Mutating a minibinder against a Ferrimicrobium Rieske protein

The target is the Rieske (2Fe-2S) protein from Ferrimicrobium.

Target sequence: MSDVVQHTTWEMVEGAMERLDAAMAGIDALDESARTKTLELKEALEDFYGATLRQIVRVLKVSPHGEPMREQLLMDPMVATAFSLRGLVQPTLAQEVVALLELVRPQLSLQGAEVVLASVDASRVKLRCSGSAAGCGAGGLQRELTELILSRIEGCDEVVFEEADSGAEIANHVADQAVALKRFVTIGLVSELPESRCVPVTVGTMSLILVKVEGKVSCFRNECAHQGRSLEGAQIEDCTLTCRWHGFRFDAHSGEGITIPGVDLEVVPLRIRDDRIQVASPW

Starting binder sequence: MGSLEEFVRRYYRRLIVYVVSSLLDRLRRSGSLEIIFFGNRIRIRKEGDDIRITSSFFDPEDVDEVAERLRRRFPRRRVRAIRRGNRGAIIIR

All structures and binding outcomes here are predicted, not measured.

The first variant, G2K/F57E, sends computed binding down from the starting design. Originally, binder G2 makes a backbone hydrogen bond to target E144, and loop residue F57 rests against target R152. The variant cannot be placed reliably on the target, so there are no new contacts to explain the drop.

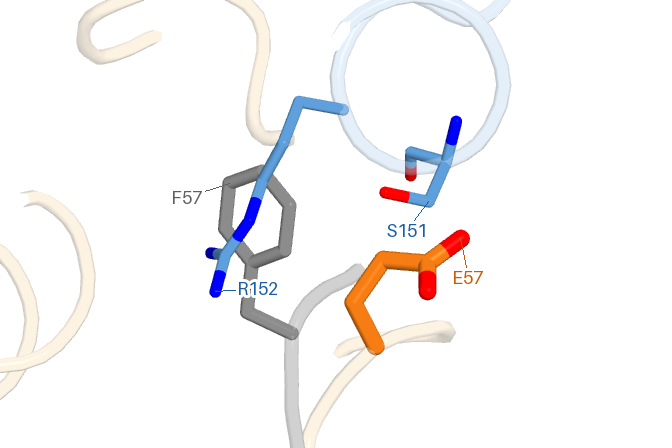
F57E near target S151 and R152, with the old side chain gray, the new one orange and target residues blue. Each close-up shows one of several predicted models, with close polar atoms joined by dashes; only those that persist from model to model count as bonds in the text.

With Y12N/I35V, computed binding holds level. Binder position 12, in the first helix, only grazes target R152 either way. On the first strand, the shorter valine keeps target S84 but lets go of L85. The starting design stays.

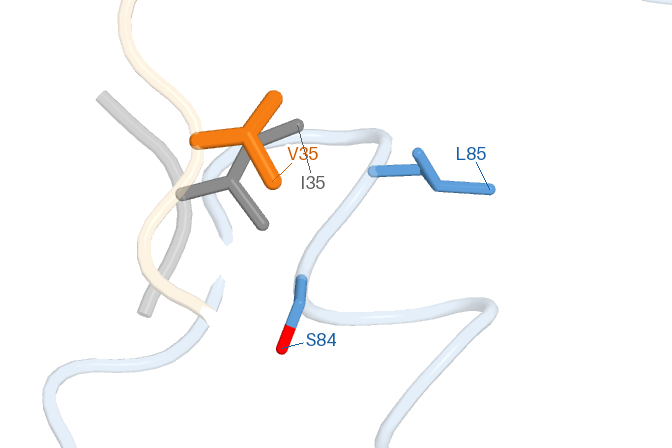
I35V beside target S84 and L85.

Y11K/I35V takes computed binding up and becomes the best design so far. In the binder's first helix, Y11 lay against target W10, V13, M17 and L103. Lysine keeps L103 and forms a salt bridge with target E14 as the pose shifts. Since I35V also appeared in the previous, neutral variant, lysine is the likelier contributor, perhaps because it combines a greasy stem with a charged tip.

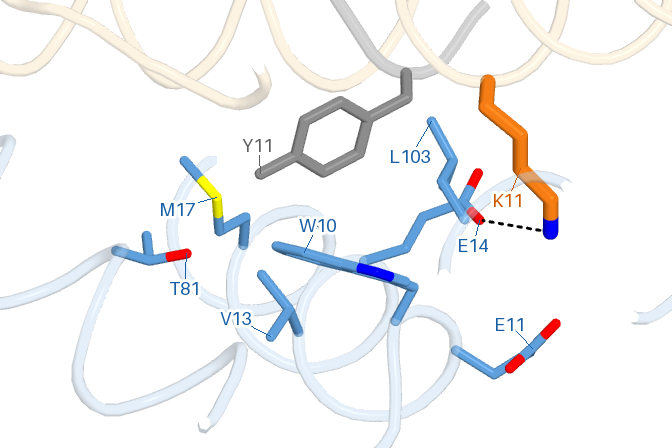
Y11K among target W10, V13, E14, M17 and L103.

Adding Y18Q/F38W leaves computed binding about the same. In the first helix, glutamine retains the tyrosine's contacts with target M17 and D21 but loses E18. At loop position 38, tryptophan keeps target W10 and also reaches E14 and L103. Neither mutation is kept.

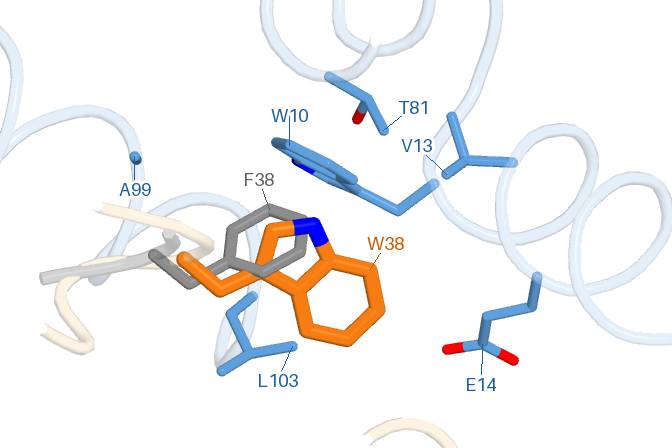
F38W near target W10, E14 and L103, with the old binder laid onto the new pose.

Under L15D/D62N, computed binding goes down. Binder L15 lay against target E14, whereas aspartate only brushes target M17, and the pose moves. Position 62, in the second helix, has no stable contact either way, so the likelier problem is a negative charge facing an acidic stretch of the target.

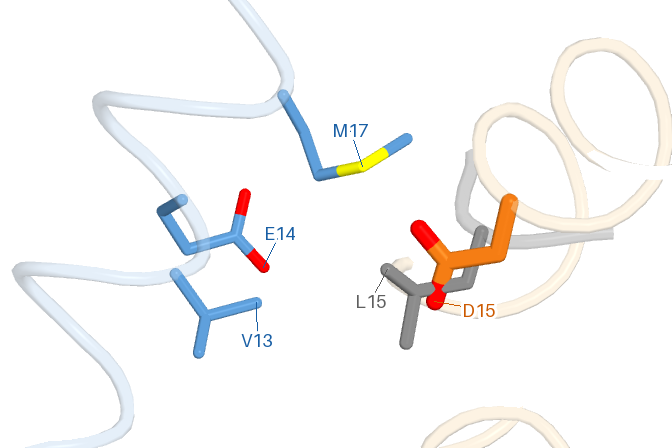
L15D near target V13, E14 and M17.

V35I/R43V makes no real difference to computed binding and is set aside. The restored isoleucine only skims target S84 and L85. On the binder's second strand, valine removes a salt bridge to target E154, suggesting that this pairing is dispensable.

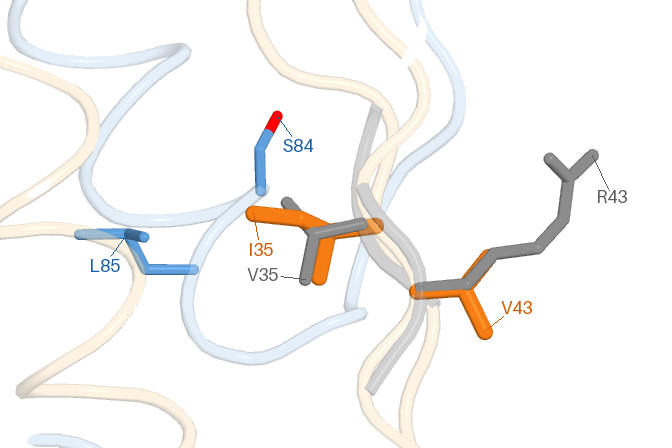
V35I/R43V with target S84 and L85, the old binder overlaid on the new pose.

S22I/F38A drives computed binding sharply up, giving a new best design so far. Binder S22, in the first helix, had no lasting contact. Isoleucine settles against target M17 and L20, and there is now a backbone hydrogen bond to target K42. Alanine still meets target W10, while binder S21 gains a hydrogen bond to target D21. Covering a hydrophobic patch and trimming the loop could both help, but their effects are not separated.

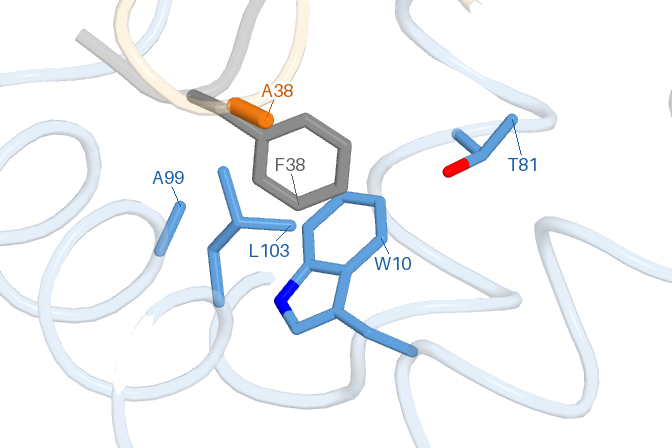
F38A near target W10, T81, A99 and L103.

On that background, Y18F/I22L brings computed binding down. Without the hydroxyl, binder residue 18 trades target E18 and D21 for L20, M24 and L85. Residue 22 moves from target M17 and L20 to M24 and L85, and binder S21 loses its hydrogen bond. Even conservative swaps seem able to change how this helix sits.

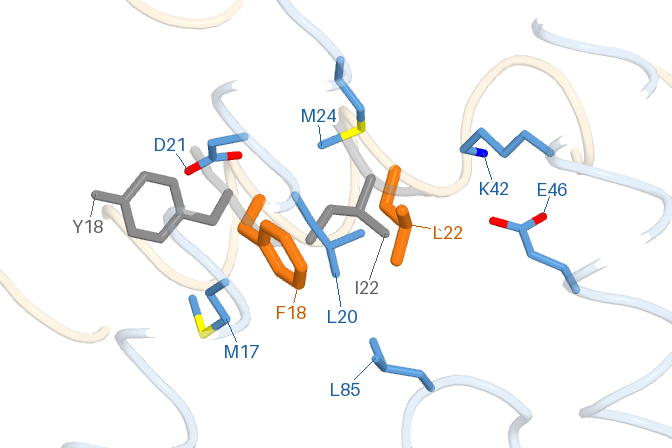
Y18F/I22L among target M17, L20, D21, M24 and L85.

With E5H/G39Y, computed binding falls. Early in the first helix, histidine exchanges a salt bridge with target R152 for contacts with E144 and L148. Tyrosine replaces a scarcely engaged loop glycine and reaches target L100 and L103. The lost charge pair or reduced loop flexibility may outweigh these additions.

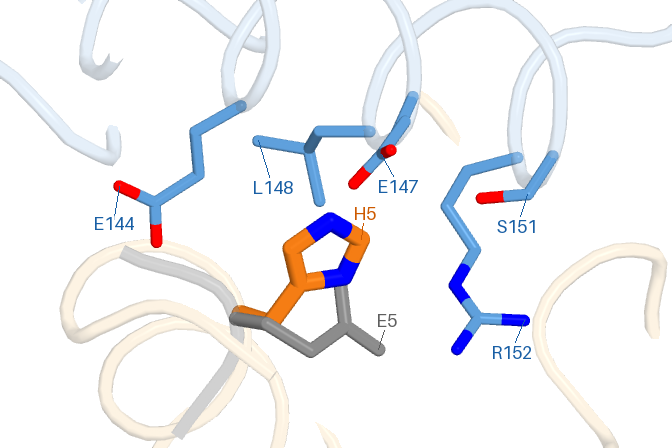
E5H near target E144, L148 and R152.

E34K/F37M, both on the first strand, leaves computed binding essentially unchanged and is not carried forward. Binder position 34 stays at the margin of the interface. Methionine meets the same target residues as phenylalanine, W10, M17 and T81, so an aromatic ring appears optional here.

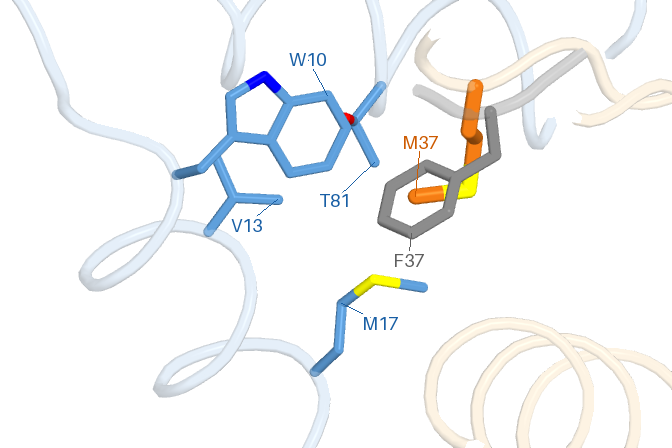
F37M against target W10, V13, M17 and T81.

After L4R/R73K, computed binding drops steeply. Binder L4, at the start of the first helix, nestled among target Q107, L108, L141 and L145. Arginine finds no stable partner, plausibly because its charge suits this mostly hydrophobic patch poorly. In the second helix, K73 keeps the salt bridge to target D21 but loses D28 and A25. The pose shifts, and either mutation could be responsible.

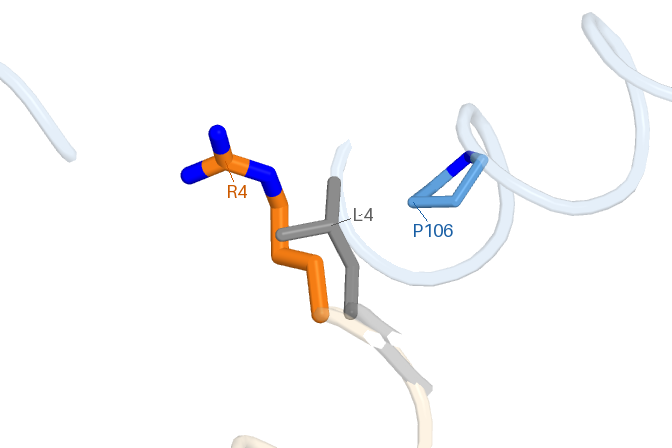
L4R near target P106, with the old binder superimposed on the new pose.

S21L/A38W sends computed binding far down. Leucine still touches target D21 but cannot supply serine's side-chain hydrogen bond. Tryptophan adds target L103 to the W10 contact, while binder I22 loses its backbone bond to target K42. Tryptophan was tolerated earlier in place of phenylalanine, which casts suspicion on S21L, though bulk at 38 may matter in this background.

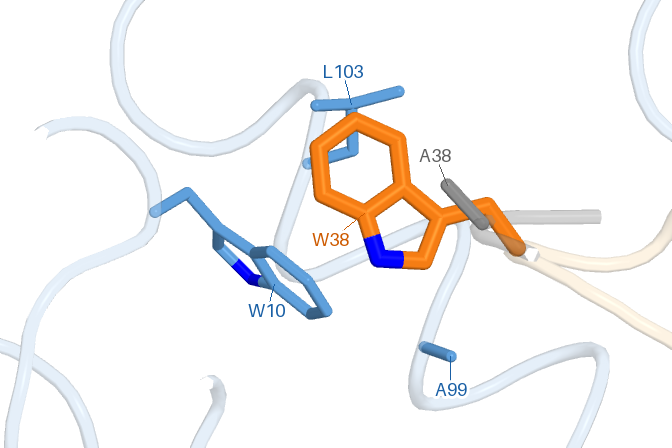
A38W beside target W10, A99 and L103.

For F7V/Y18L, computed binding goes down. Binder F7, in the first helix, leaned on target V104 and Q107, which the smaller valine hardly reaches. L18 keeps the tyrosine's neighbours, target M17, E18 and D21, but hydrogen bonds from binder S21 and I22 disappear. Both changes may loosen the helix's fit.

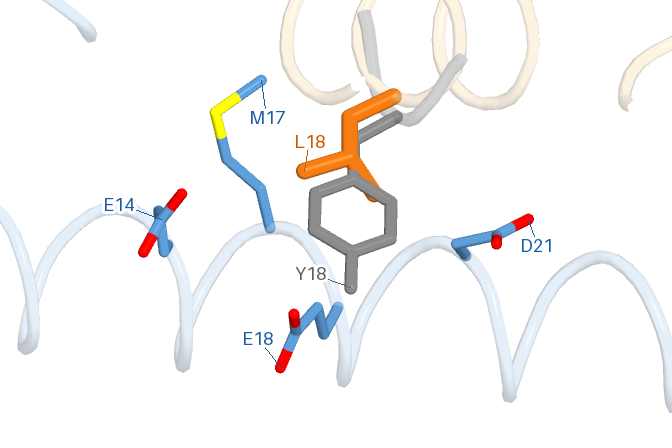
Y18L near target M17, E18 and D21.

S21A/R84S lowers computed binding greatly. Alanine loses the hydrogen bond to target D21, and neighbouring binder I22 loses target M17 and K42. Position 84, on the binder's fourth strand, has no persistent contact before or after, so the missing serine hydroxyl is the more plausible cause.

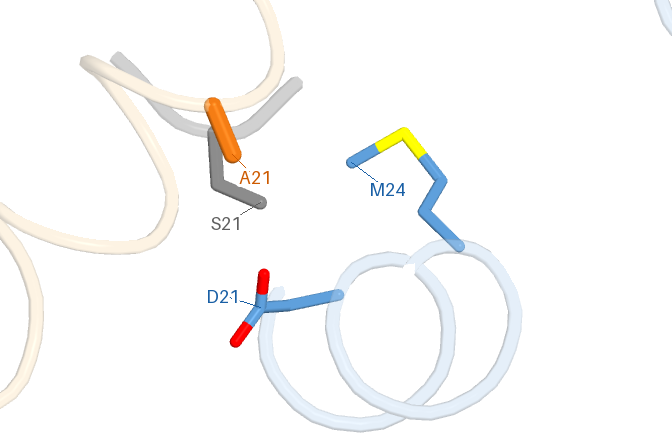
S21A near target D21 and M24, with the old binder laid onto the new pose.

With D25E/R73V, computed binding goes down by a wide margin. In the first helix, the longer glutamate preserves the salt bridge to target K42 but no longer rests on L39. V73 touches target M24 and forfeits the bridges to D21 and D28. The pose shifts and binder S21 loses its hydrogen bond, suggesting a wider disruption around target D21.

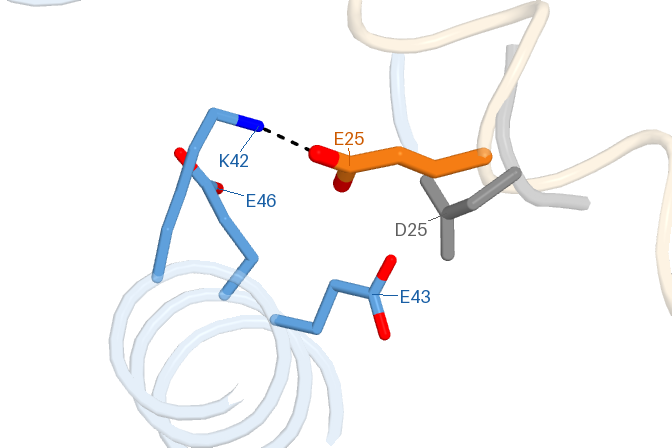
D25E near target K42, E43 and E46, with the old binder overlaid on the new pose.

The best design overall carries Y11K/S22I/I35V/F38A. Its computed binding is far above the start, and its interface is predicted with confidence.

Final binder sequence: MGSLEEFVRRKYRRLIVYVVSILLDRLRRSGSLEVIFAGNRIRIRKEGDDIRITSSFFDPEDVDEVAERLRRRFPRRRVRAIRRGNRGAIIIR

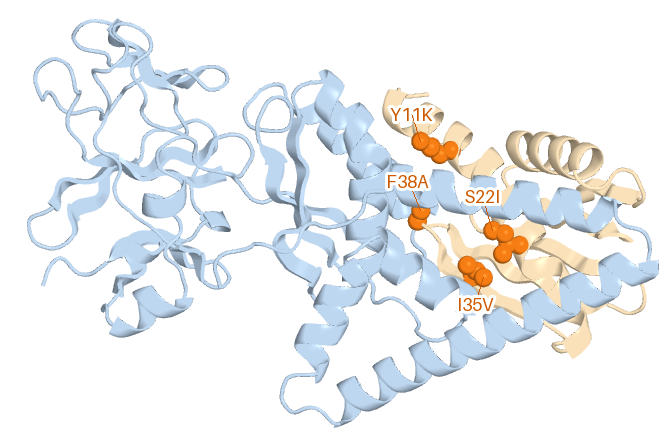
The final complex, with the target pale blue, the binder pale orange and side chains that differ from the start as orange spheres.

The predictions favor a binder whose first helix matches alternating hydrophobic and charged patches, although paired mutations make each positional preference an inference. At one end, they favor L4 against the target's leucine cluster, a large hydrophobic residue at 7 against target V104 and Q107, and E5 opposite target R152. Further along, they favor K11 for target E14, tyrosine at 18, a small hydrogen-bonding serine at 21 for target D21, isoleucine at 22 over target M17 and L20, and aspartate at 25 beside target L39 and K42.

Outside that helix, the predictions favor binder R73 bridging target D21 and D28, a hydrophobic residue at 37, and possibly a small one at 38. Position 35 accepts valine or isoleucine. They argue against a positive charge at 4, an acid at 15, losing the hydroxyl at 21 or replacing the arginine at 73. Added bulk that touches more of the target is no reliable route to better computed binding, particularly when existing hydrogen bonds and salt bridges are lost along the way.